The target is a bacterial acylphosphatase.

Target sequence: MPQLFTITGRVQGVGFRAFTKDVAEEIGIRGWVRNRADGSVEALADGDLDAFEARLRKGPPASRVEGVTRTPSDEPVGDGFAIRR

Starting nanobody, the binder (both chains are numbered sequentially, with no antibody numbering scheme): QVKLEESGGGLVQAGGSLRLSCAASGSLSSLSSVGWFRQAPGKEREFVADISIRRDITYYADSVKGRFTIYRDNYKNTVYLQMNSLKPEDTAVYYCNAFVLEEREKYWGQGTQVTVSS

A model of the two together, with the target as the first chain:
């Protein structure tokens, strides 16, 4: 079941979306990632979600992840993983 | 297509150590990630650790951080899980898992039993 992740902290302007796409592809996560206007990063993901969360909590070197939350989502996922607007 | 064979499980007292091995049938360089999951009786399979092959970066579940270390040997095409300071709650069947991005496929080993007695 896909889940919608919200990542908070110093997570925009630090390469977080590119990092998220790279790690998703390494473990086969399907979905997308985008920046939100409130400063958070949002990702829809399906796959090994606990492994994905562990990668998100580490983040890229310039980031400081303060929180990761997950909620179930009915939004369908396509193939692959994309950076989205 | 990729075969994974786990070994190194067994019975150990609490506080003890074990090293698990995951031998791949081909080169590790063809894999994007290799990791370990575990399943205790009556529970769902849970993430333990993995390593990004390209980045050589390791990731751990909070419950094992500081006690377990994942690492690889490219010559032997093997990924290891060093488990120290074992606790009874670490008792489970441990499964090796690999993802091949070019195929978009996950491969699982058959599992190796780890039993930690108090």
């Amino acid at each position: 079941m896909p889940q919608l992740f919200t990542i908070t902290g110093r997570v925009q302007g630090v390469g977080f979306r590119a990092f998220t796409k790279d790690v998703a592809e390494e473990i086969g996560i399907r979905g997308w990632v985008r920046n939100r206007a409130d400063g958070s990063v949002e990702a829809l993901a399906d796959g090994d979600l606990d492994a994905f969360e562990a990668r998100l909590r580490k983040g890229p070197p310039a980031s400081r992840v303060e929180g990761v939350t997950r909620t179930p989502s009915d939004e369908p996922v396509g193939d692959g993983f994309a950076i989205r607007r | 297509q990729v075969k994974l064979e786990e070994s190194g499980g067994g019975l150990v007292q609490a506080g003890g150590s074990l090293r698990l091995s995951c031998a791949a049938s081909g080169s590790l360089s063809s894999l994007s990630s290799v990791g370990w999951f575990r399943q205790a009786p009556g529970k769902e399979r849970e993430f333990v650790a993995d390593i990004s092959i390209r980045r050589d970066i390791t990731y751990y579940a909070d419950s094992v951080k500081g006690r377990f270390t994942i690492y690889r040997d490219n010559y032997k095409n093997t990924v290891y899980l060093q488990m120290n300071s074992l606790k009874p709650e670490d008792t489970a069947v441990y499964y090796c898992n690999a993802f091949v991005l070019e195929e978009r496929e996950k491969y699982w080993g058959q599992g190796t039993q780890v039993t930690v007695s108090s």

All structures here are models, and all effects on binding are estimates that no experiment has tested.

## Design 1: Ile51 to Asn

The first mutation changes binder Ile51, in CDR2, to Asn. The isoleucine only grazes target Arg55. Computed against the working design, which is the starting sequence, the change is strongly negative for binding.

The model finds no reliable placement on the target. So small a contact hardly explains this; the isoleucine may instead provide hydrophobic support for CDR2. Ile51 stays.

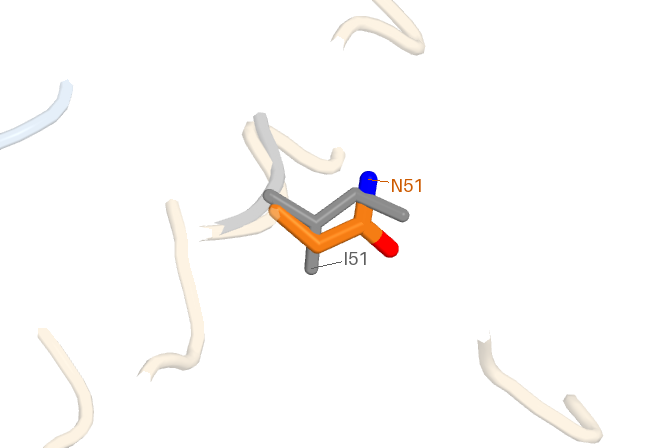
Ile51 to Asn overlaid on the earlier pose, with the old side chain gray, the new one orange and no target residue (blue in the close-ups) near enough to draw. Throughout, dashed lines are the polar contacts of just the one model drawn; a bond that most other predictions lack is treated as absent in the text.

## Design 2: Tyr59 to Asn

Binder Tyr59, in CDR2, lies against Ala54, Arg55 and Lys58 on a target helix. Against the working design, the Asn variant loses heavily on predicted affinity.

Its position on the target is uncertain. A short amide probably cannot cover the alanine and the long arginine and lysine stems as an aromatic ring does. Tyr59 is kept.

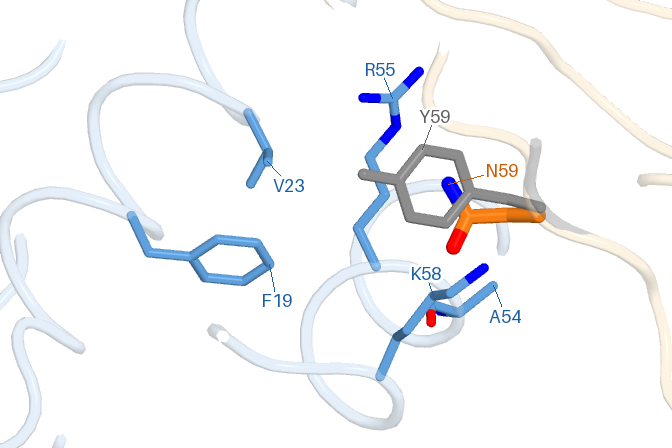
Tyr59 to Asn overlaid on the earlier pose, with target Ala54, Arg55 and Lys58.

## Design 3: Tyr59 to Glu

The same binder tyrosine becomes Glu, putting an acid where the ring meets target Ala54, Arg55 and Lys58. With this mutation, the complex is predicted to form far less readily.

No dependable pose emerges. Glutamate could in principle pair with either basic residue, but that apparently cannot replace the ring's packing. The mutation is dropped.

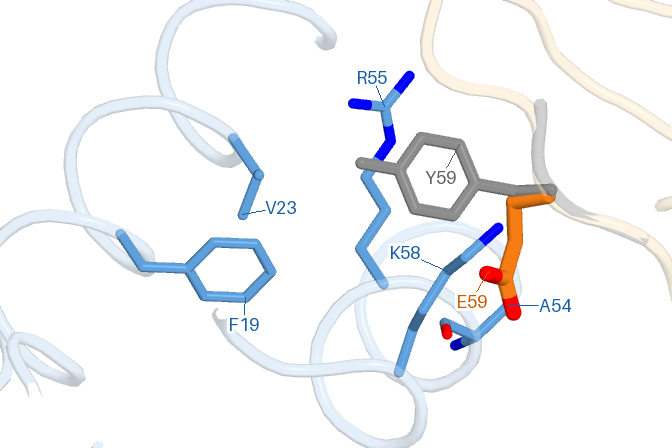
Tyr59 to Glu overlaid on the earlier pose, beside target Ala54, Arg55 and Lys58.

## Design 4: Ser33 to Val and Ile57 to Leu

Binder Ser33, in CDR1, hydrogen-bonds to the backbone of target Glu26, and binder Ile57, in CDR2, rests on target Lys58. Following their change to Val and Leu respectively, the modelled complex is much less stable.

The variant cannot be placed with confidence. Valine lacks the serine hydroxyl and leucine branches differently from isoleucine, so either or both could be responsible. Neither is carried forward.

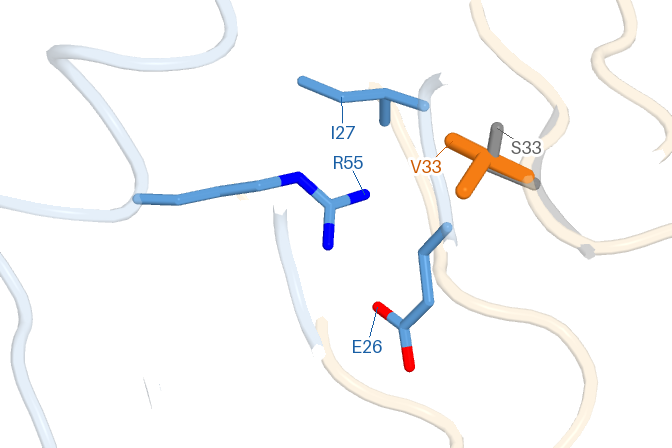
Ser33 to Val overlaid on the earlier pose, with target Glu26, Ile27 and Arg55.

## Design 5: Ser32 to Lys

Binder Ser32, in CDR1, sits against target Glu26 and hydrogen-bonds to its backbone. The Lys variant is predicted to engage the target far less strongly than the working design does.

The model settles on no clear pose. Although the nearby target surface is acidic, lysine may be too long for this close approach to the helix. Ser32 remains.

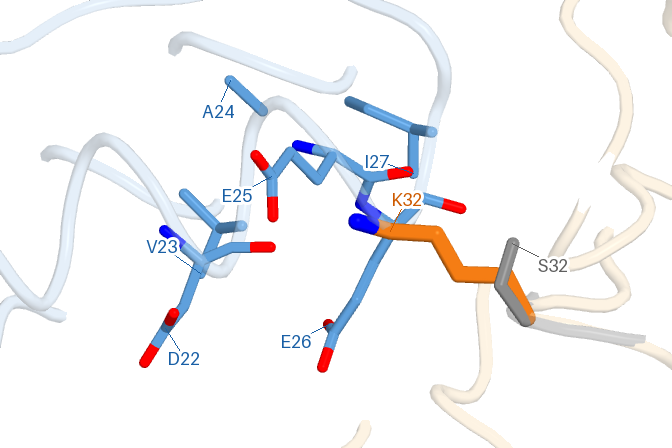
Ser32 to Lys overlaid on the earlier pose, near target Asp22, Glu25, Glu26 and Ile27.

## Design 6: Glu102 to Ser

Binder Glu102, in CDR3, has no lasting contact with the target. With Ser in its place, predicted binding improves.

The serine makes no lasting contact either. The only new feature is that binder Arg55 comes close to target Arg55, a like-charge pairing that does not explain a gain. Removing a negative charge may ease the approach to a surface bearing target Glu25, Glu26 and Asp48. This becomes the working design.

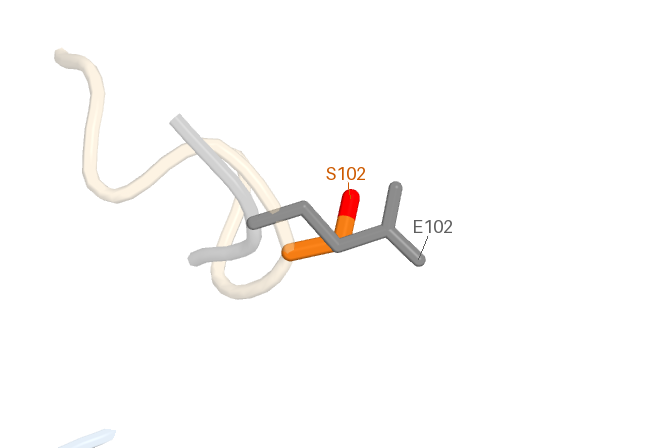
Glu102 to Ser, with no target residue close enough to draw.

## Design 7: Lys106 to Asn

Binder Lys106, in CDR3, forms a salt bridge with Asp48 in a target loop. Computed against the working design, changing it to Asn is strongly negative for binding.

No convincing pose is found. Asparagine is shorter and neutral, so the likely cause is loss of the charge pair. Lys106 stays.

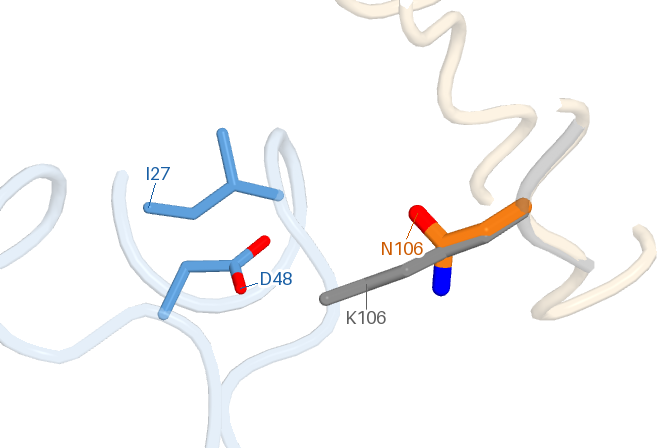
Lys106 to Asn overlaid on the earlier pose, with target Ile27 and Asp48.

## Design 8: Arg55 to Ile

Binder Arg55, in CDR2, makes a salt bridge with target Glu26 while lying near the target's own Arg55. Against the working design, the Ile variant loses by a wide margin on predicted affinity.

The isoleucine holds no steady contact with the target. The salt bridge seems to be worth much more than any relief from separating the two positive charges. The arginine is retained.

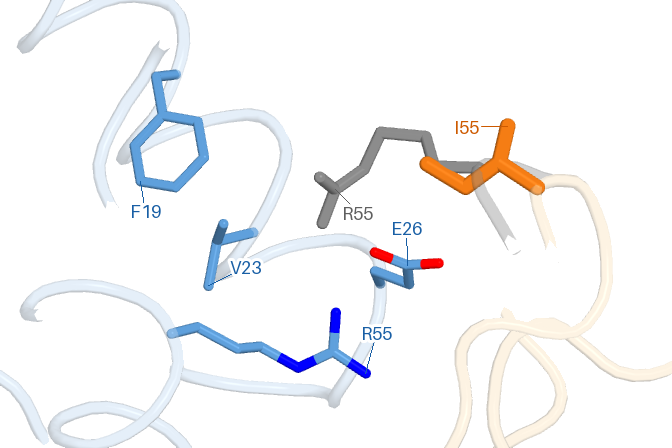
Binder Arg55 to Ile, with target Phe19, Val23, Glu26 and Arg55.

## Design 9: Ser32 to Asn

Binder Ser32, which touches target Glu26 and hydrogen-bonds to its backbone, now becomes Asn. The complex is predicted to form about as readily as before.

Asn32 still lies against Glu26 but lacks the hydrogen bond, which suggests that bond is dispensable. Taken with the lysine result, this points to room for a compact, neutral side chain. With no clear gain, the working design keeps Ser32.

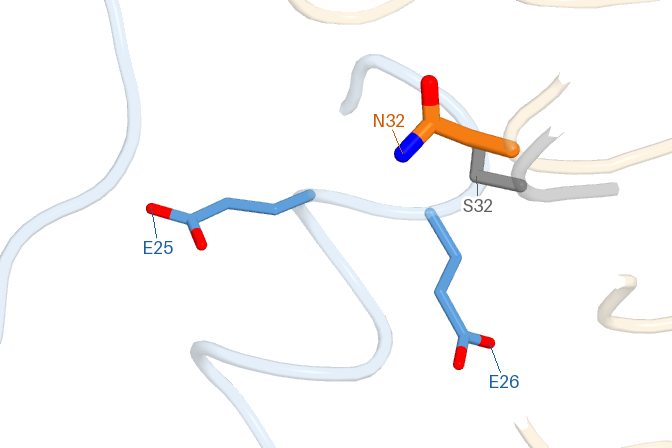
Ser32 to Asn, beside target Glu25 and Glu26.

## Design 10: Arg55 to Ser

This mutation puts Ser in place of binder Arg55, the salt-bridge partner of target Glu26. Following the change, the modelled complex is far less stable.

The binder has no well-defined position. A small polar residue does not substitute for arginine, just as a hydrophobic one does not, so reach and positive charge are probably what count. The mutation is discarded.

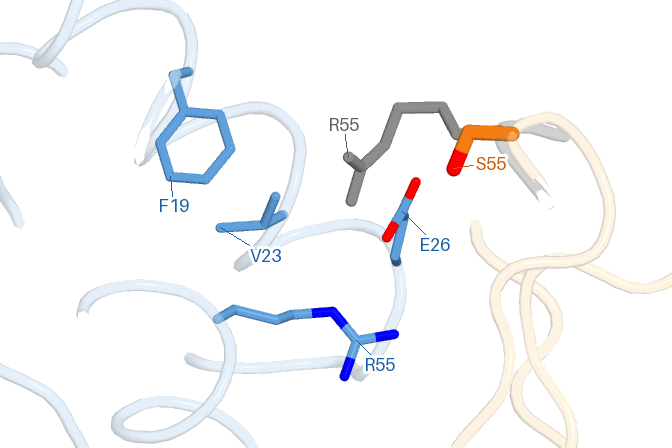
Binder Arg55 to Ser overlaid on the earlier pose, with target Phe19, Val23, Glu26 and Arg55.

## Design 11: Lys106 to Trp

Binder Lys106, paired with target Asp48, changes to Trp. The variant is expected to engage the target much less strongly than the working design does.

Its pose is unreliable. Tryptophan offers ample surface but, like asparagine, no charge, which supports the idea that Asp48 needs a positive partner. Lys106 is kept.

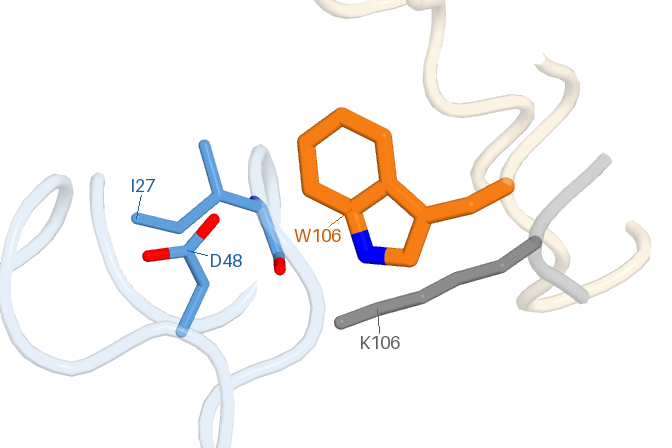
Lys106 to Trp, with target Ile27 and Asp48.

## Design 12: Tyr59 to Met

Methionine replaces the binder's Tyr59 ring, which covers target Ala54, Arg55 and Lys58. Predicted binding worsens sharply.

The model cannot place the variant securely. Hydrophobic character alone appears insufficient, perhaps because a thin, flexible chain lacks the ring's broad face. The tyrosine stays.

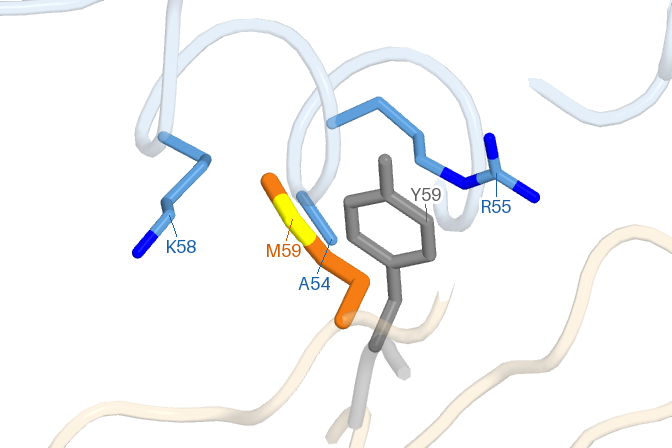
Tyr59 to Met, with target Ala54, Arg55 and Lys58.

## Design 13: Ser32 to Lys and Ser33 to Lys

Binder Ser32 and Ser33, each hydrogen-bonded to the backbone of target Glu26, both become Lys. Computed against the working design, the pair is strongly negative for binding.

No trustworthy pose results, possibly because long side chains crowd the helix. Lys32 alone already caused a large predicted loss in design 5, so this says little about Lys33. Both serines remain.

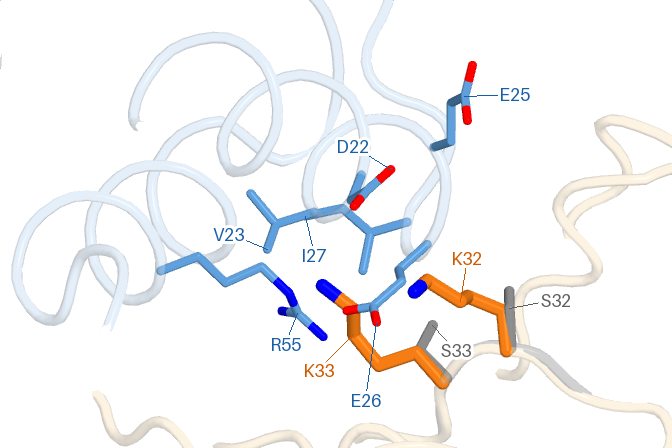
Ser32 to Lys and Ser33 to Lys overlaid on the earlier pose, near target Asp22, Glu25, Glu26 and Ile27.

## Design 14: Asp50 to Tyr and Arg54 to Leu

In CDR2, binder Asp50 forms a salt bridge with target Arg55, while binder Arg54 only brushes target Asp22 and Glu26 in the working design. Against that design, the variant with Tyr50 and Leu54 loses heavily on predicted affinity.

The binder adopts a different pose. Tyr50 hydrogen-bonds to target Glu26 and Arg55 and lies against Ile27, Ala51 and Arg55, while Leu54 meets Ile27. These contacts apparently do not make up for the lost salt bridge and original fit, though this design cannot divide the blame between the mutations. Both are dropped.

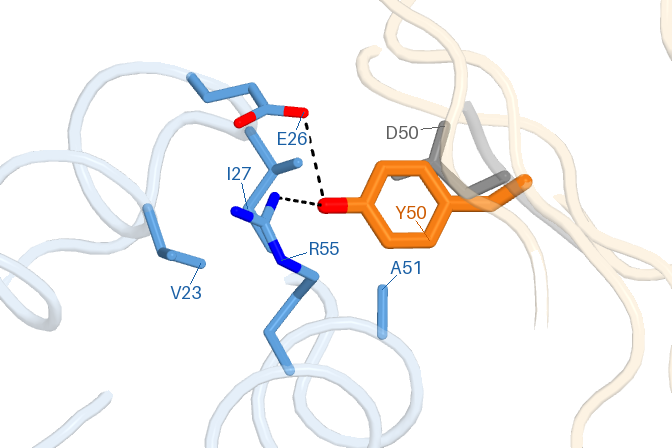
Binder Asp50 to Tyr, with target Glu26, Ile27, Ala51 and Arg55.

## Design 15: Glu105 to Lys

Binder Glu105, in CDR3, makes no persistent target contact. Upon its change to Lys, the complex is predicted to form more readily.

Lys105 also has no persistent contact, and the close approach between binder Arg55 and target Arg55 disappears. That may help, although design 6 improved as the same pairing appeared. A more consistent inference is that a less negative CDR3 suits this acidic surface. Lys105 joins Ser102 in the working design.

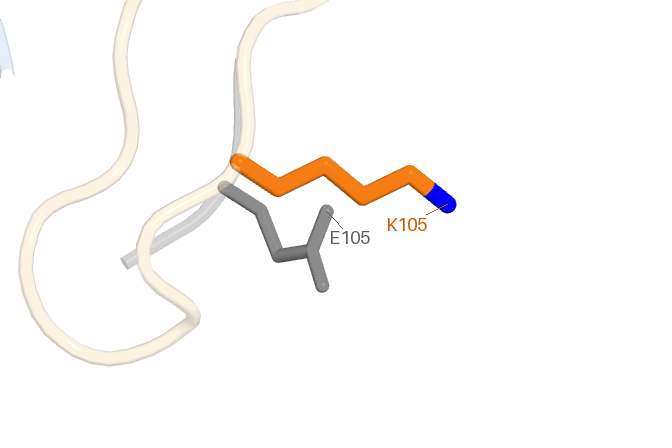
Glu105 to Lys, with no target residue close enough to draw.

## Design 16: Tyr59 to Leu

Binder Tyr59, lying across target Ala54, Arg55 and Lys58, changes to Leu. Following the mutation, the modelled complex is much less stable.

Again the pose is undetermined. Asn, Glu, Met and Leu differ widely in chemistry but all lack a flat aromatic ring, which is probably what this helix face needs. Tyr59 is retained.

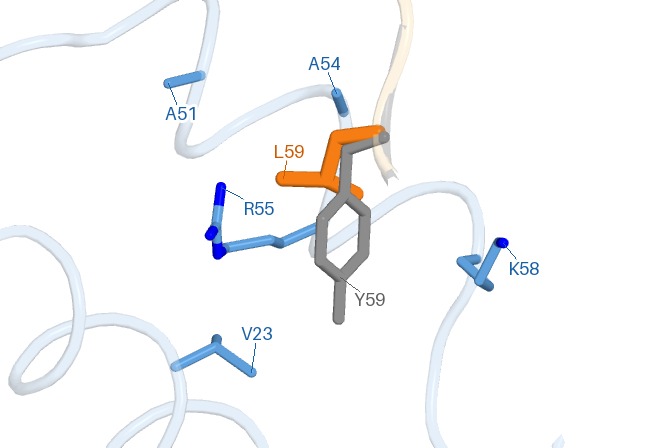
Tyr59 to Leu overlaid on the earlier pose, with target Ala51, Ala54, Arg55 and Lys58.

## Design 17: Asp50 to Tyr

Binder Asp50, the salt-bridge partner of target Arg55, changes to Tyr on its own. The variant is predicted to engage the target far less strongly than the working design does.

Tyr50 contacts target Ile27, Ala51 and Arg55 and hydrogen-bonds to the arginine, but the pose shifts. Binder Ser32 and Ser33 lose their hold on target Glu26. Ser33 now bonds to target Asp48, binder Phe37 meets target Asp50, and binder Ser52 bonds to the Glu26 backbone.

The bulky ring probably displaces the binder as well as removing a charge pair, and it does so without Leu54. Binder Asp50 stays.

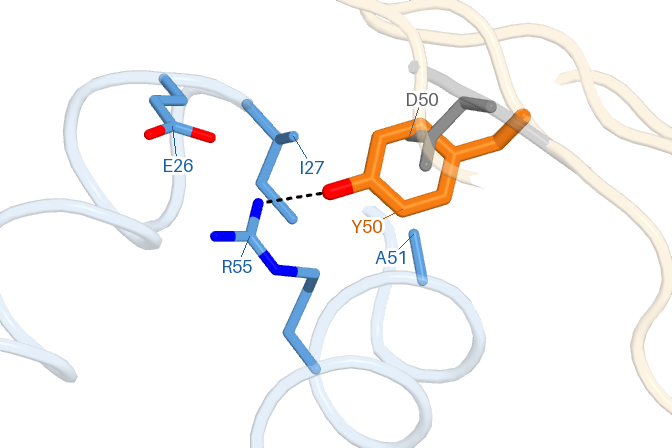
Binder Asp50 to Tyr, beside target Glu26, Ile27, Ala51 and Arg55.

## Design 18: Phe99 to Tyr and Leu101 to Asn

In CDR3, binder Phe99 lies over target Glu26, Ile27 and Gly28, and binder Leu101 touches target Glu25. With Tyr99 and Asn101 together, predicted binding improves.

Both new residues keep those contacts. Binder Arg54 gains a salt bridge with target Asp22, while binder Ser32 and Lys106 lose hydrogen bonds to the backbones of target Glu26 and Ile27, respectively. More polar side chains may suit this acidic helix end, and the new salt bridge may contribute, but neither mutation can be credited alone. Both are carried forward.

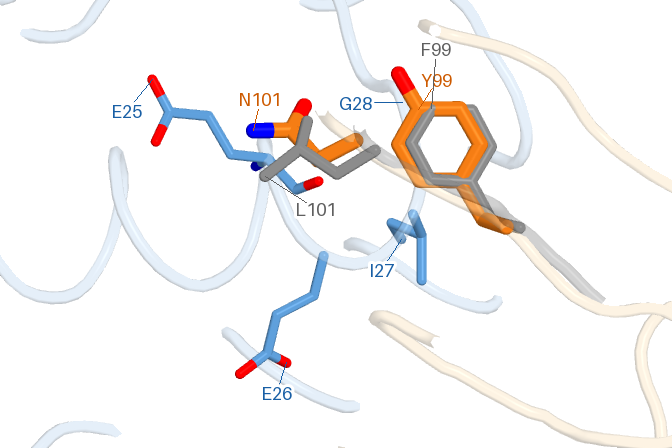
Phe99 to Tyr and Leu101 to Asn, with target Glu25, Glu26, Ile27 and Gly28.

## The final design

The best design overall carries Phe99 to Tyr, Leu101 to Asn, Glu102 to Ser and Glu105 to Lys, all in CDR3. Its interface is modelled with confidence, and its predicted binding is far better than that of the starting nanobody.

Final sequence: QVKLEESGGGLVQAGGSLRLSCAASGSLSSLSSVGWFRQAPGKEREFVADISIRRDITYYADSVKGRFTIYRDNYKNTVYLQMNSLKPEDTAVYYCNAYVNSERKKYWGQGTQVTVSS

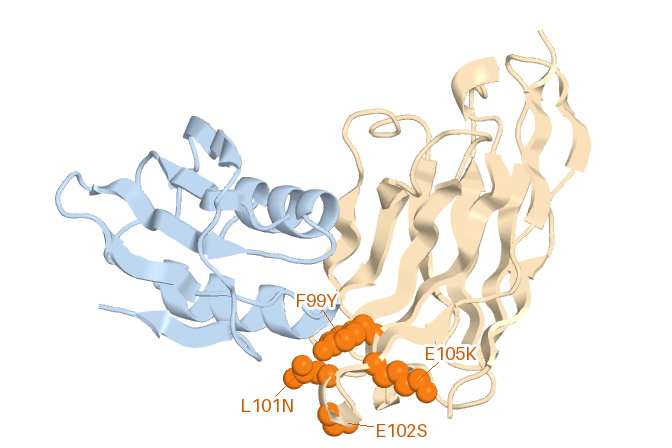
The final complex, with the target pale blue, the binder pale orange and the side chains that differ from the start as orange spheres.

## What this target wants from a binder

The predictions favor matched charges at three binder positions: Asp50 opposite target Arg55, Arg55 opposite target Glu26, and Lys106 opposite target Asp48. They also favor tyrosine at binder position 59, across target Ala54, Arg55 and Lys58, and keeping Ile51 despite its slight contact. Every replacement tried at these five positions brings a large predicted loss.

Near target Glu26, the models favor compact, neutral residues in CDR1. Ser or Asn serves at position 32, while Ser33 is never changed alone. In CDR3 they favor Tyr99 with Asn101 over target Glu25 to Gly28, and removal of the acids at positions 102 and 105, even though neither makes steady contact.

The final model also uses binder Phe37 against target Asp48, Phe47 against target Asp50 and Ala51, Ser52 against Glu26, Arg54 against Asp22, and Ile57 and Thr58 against Lys58, though no design isolates their contributions.

The changes to avoid, on these predictions, are neutralizing the three matched charges, replacing the ring at position 59 with a non-aromatic side chain, and putting lysine at 32 or tyrosine at 50.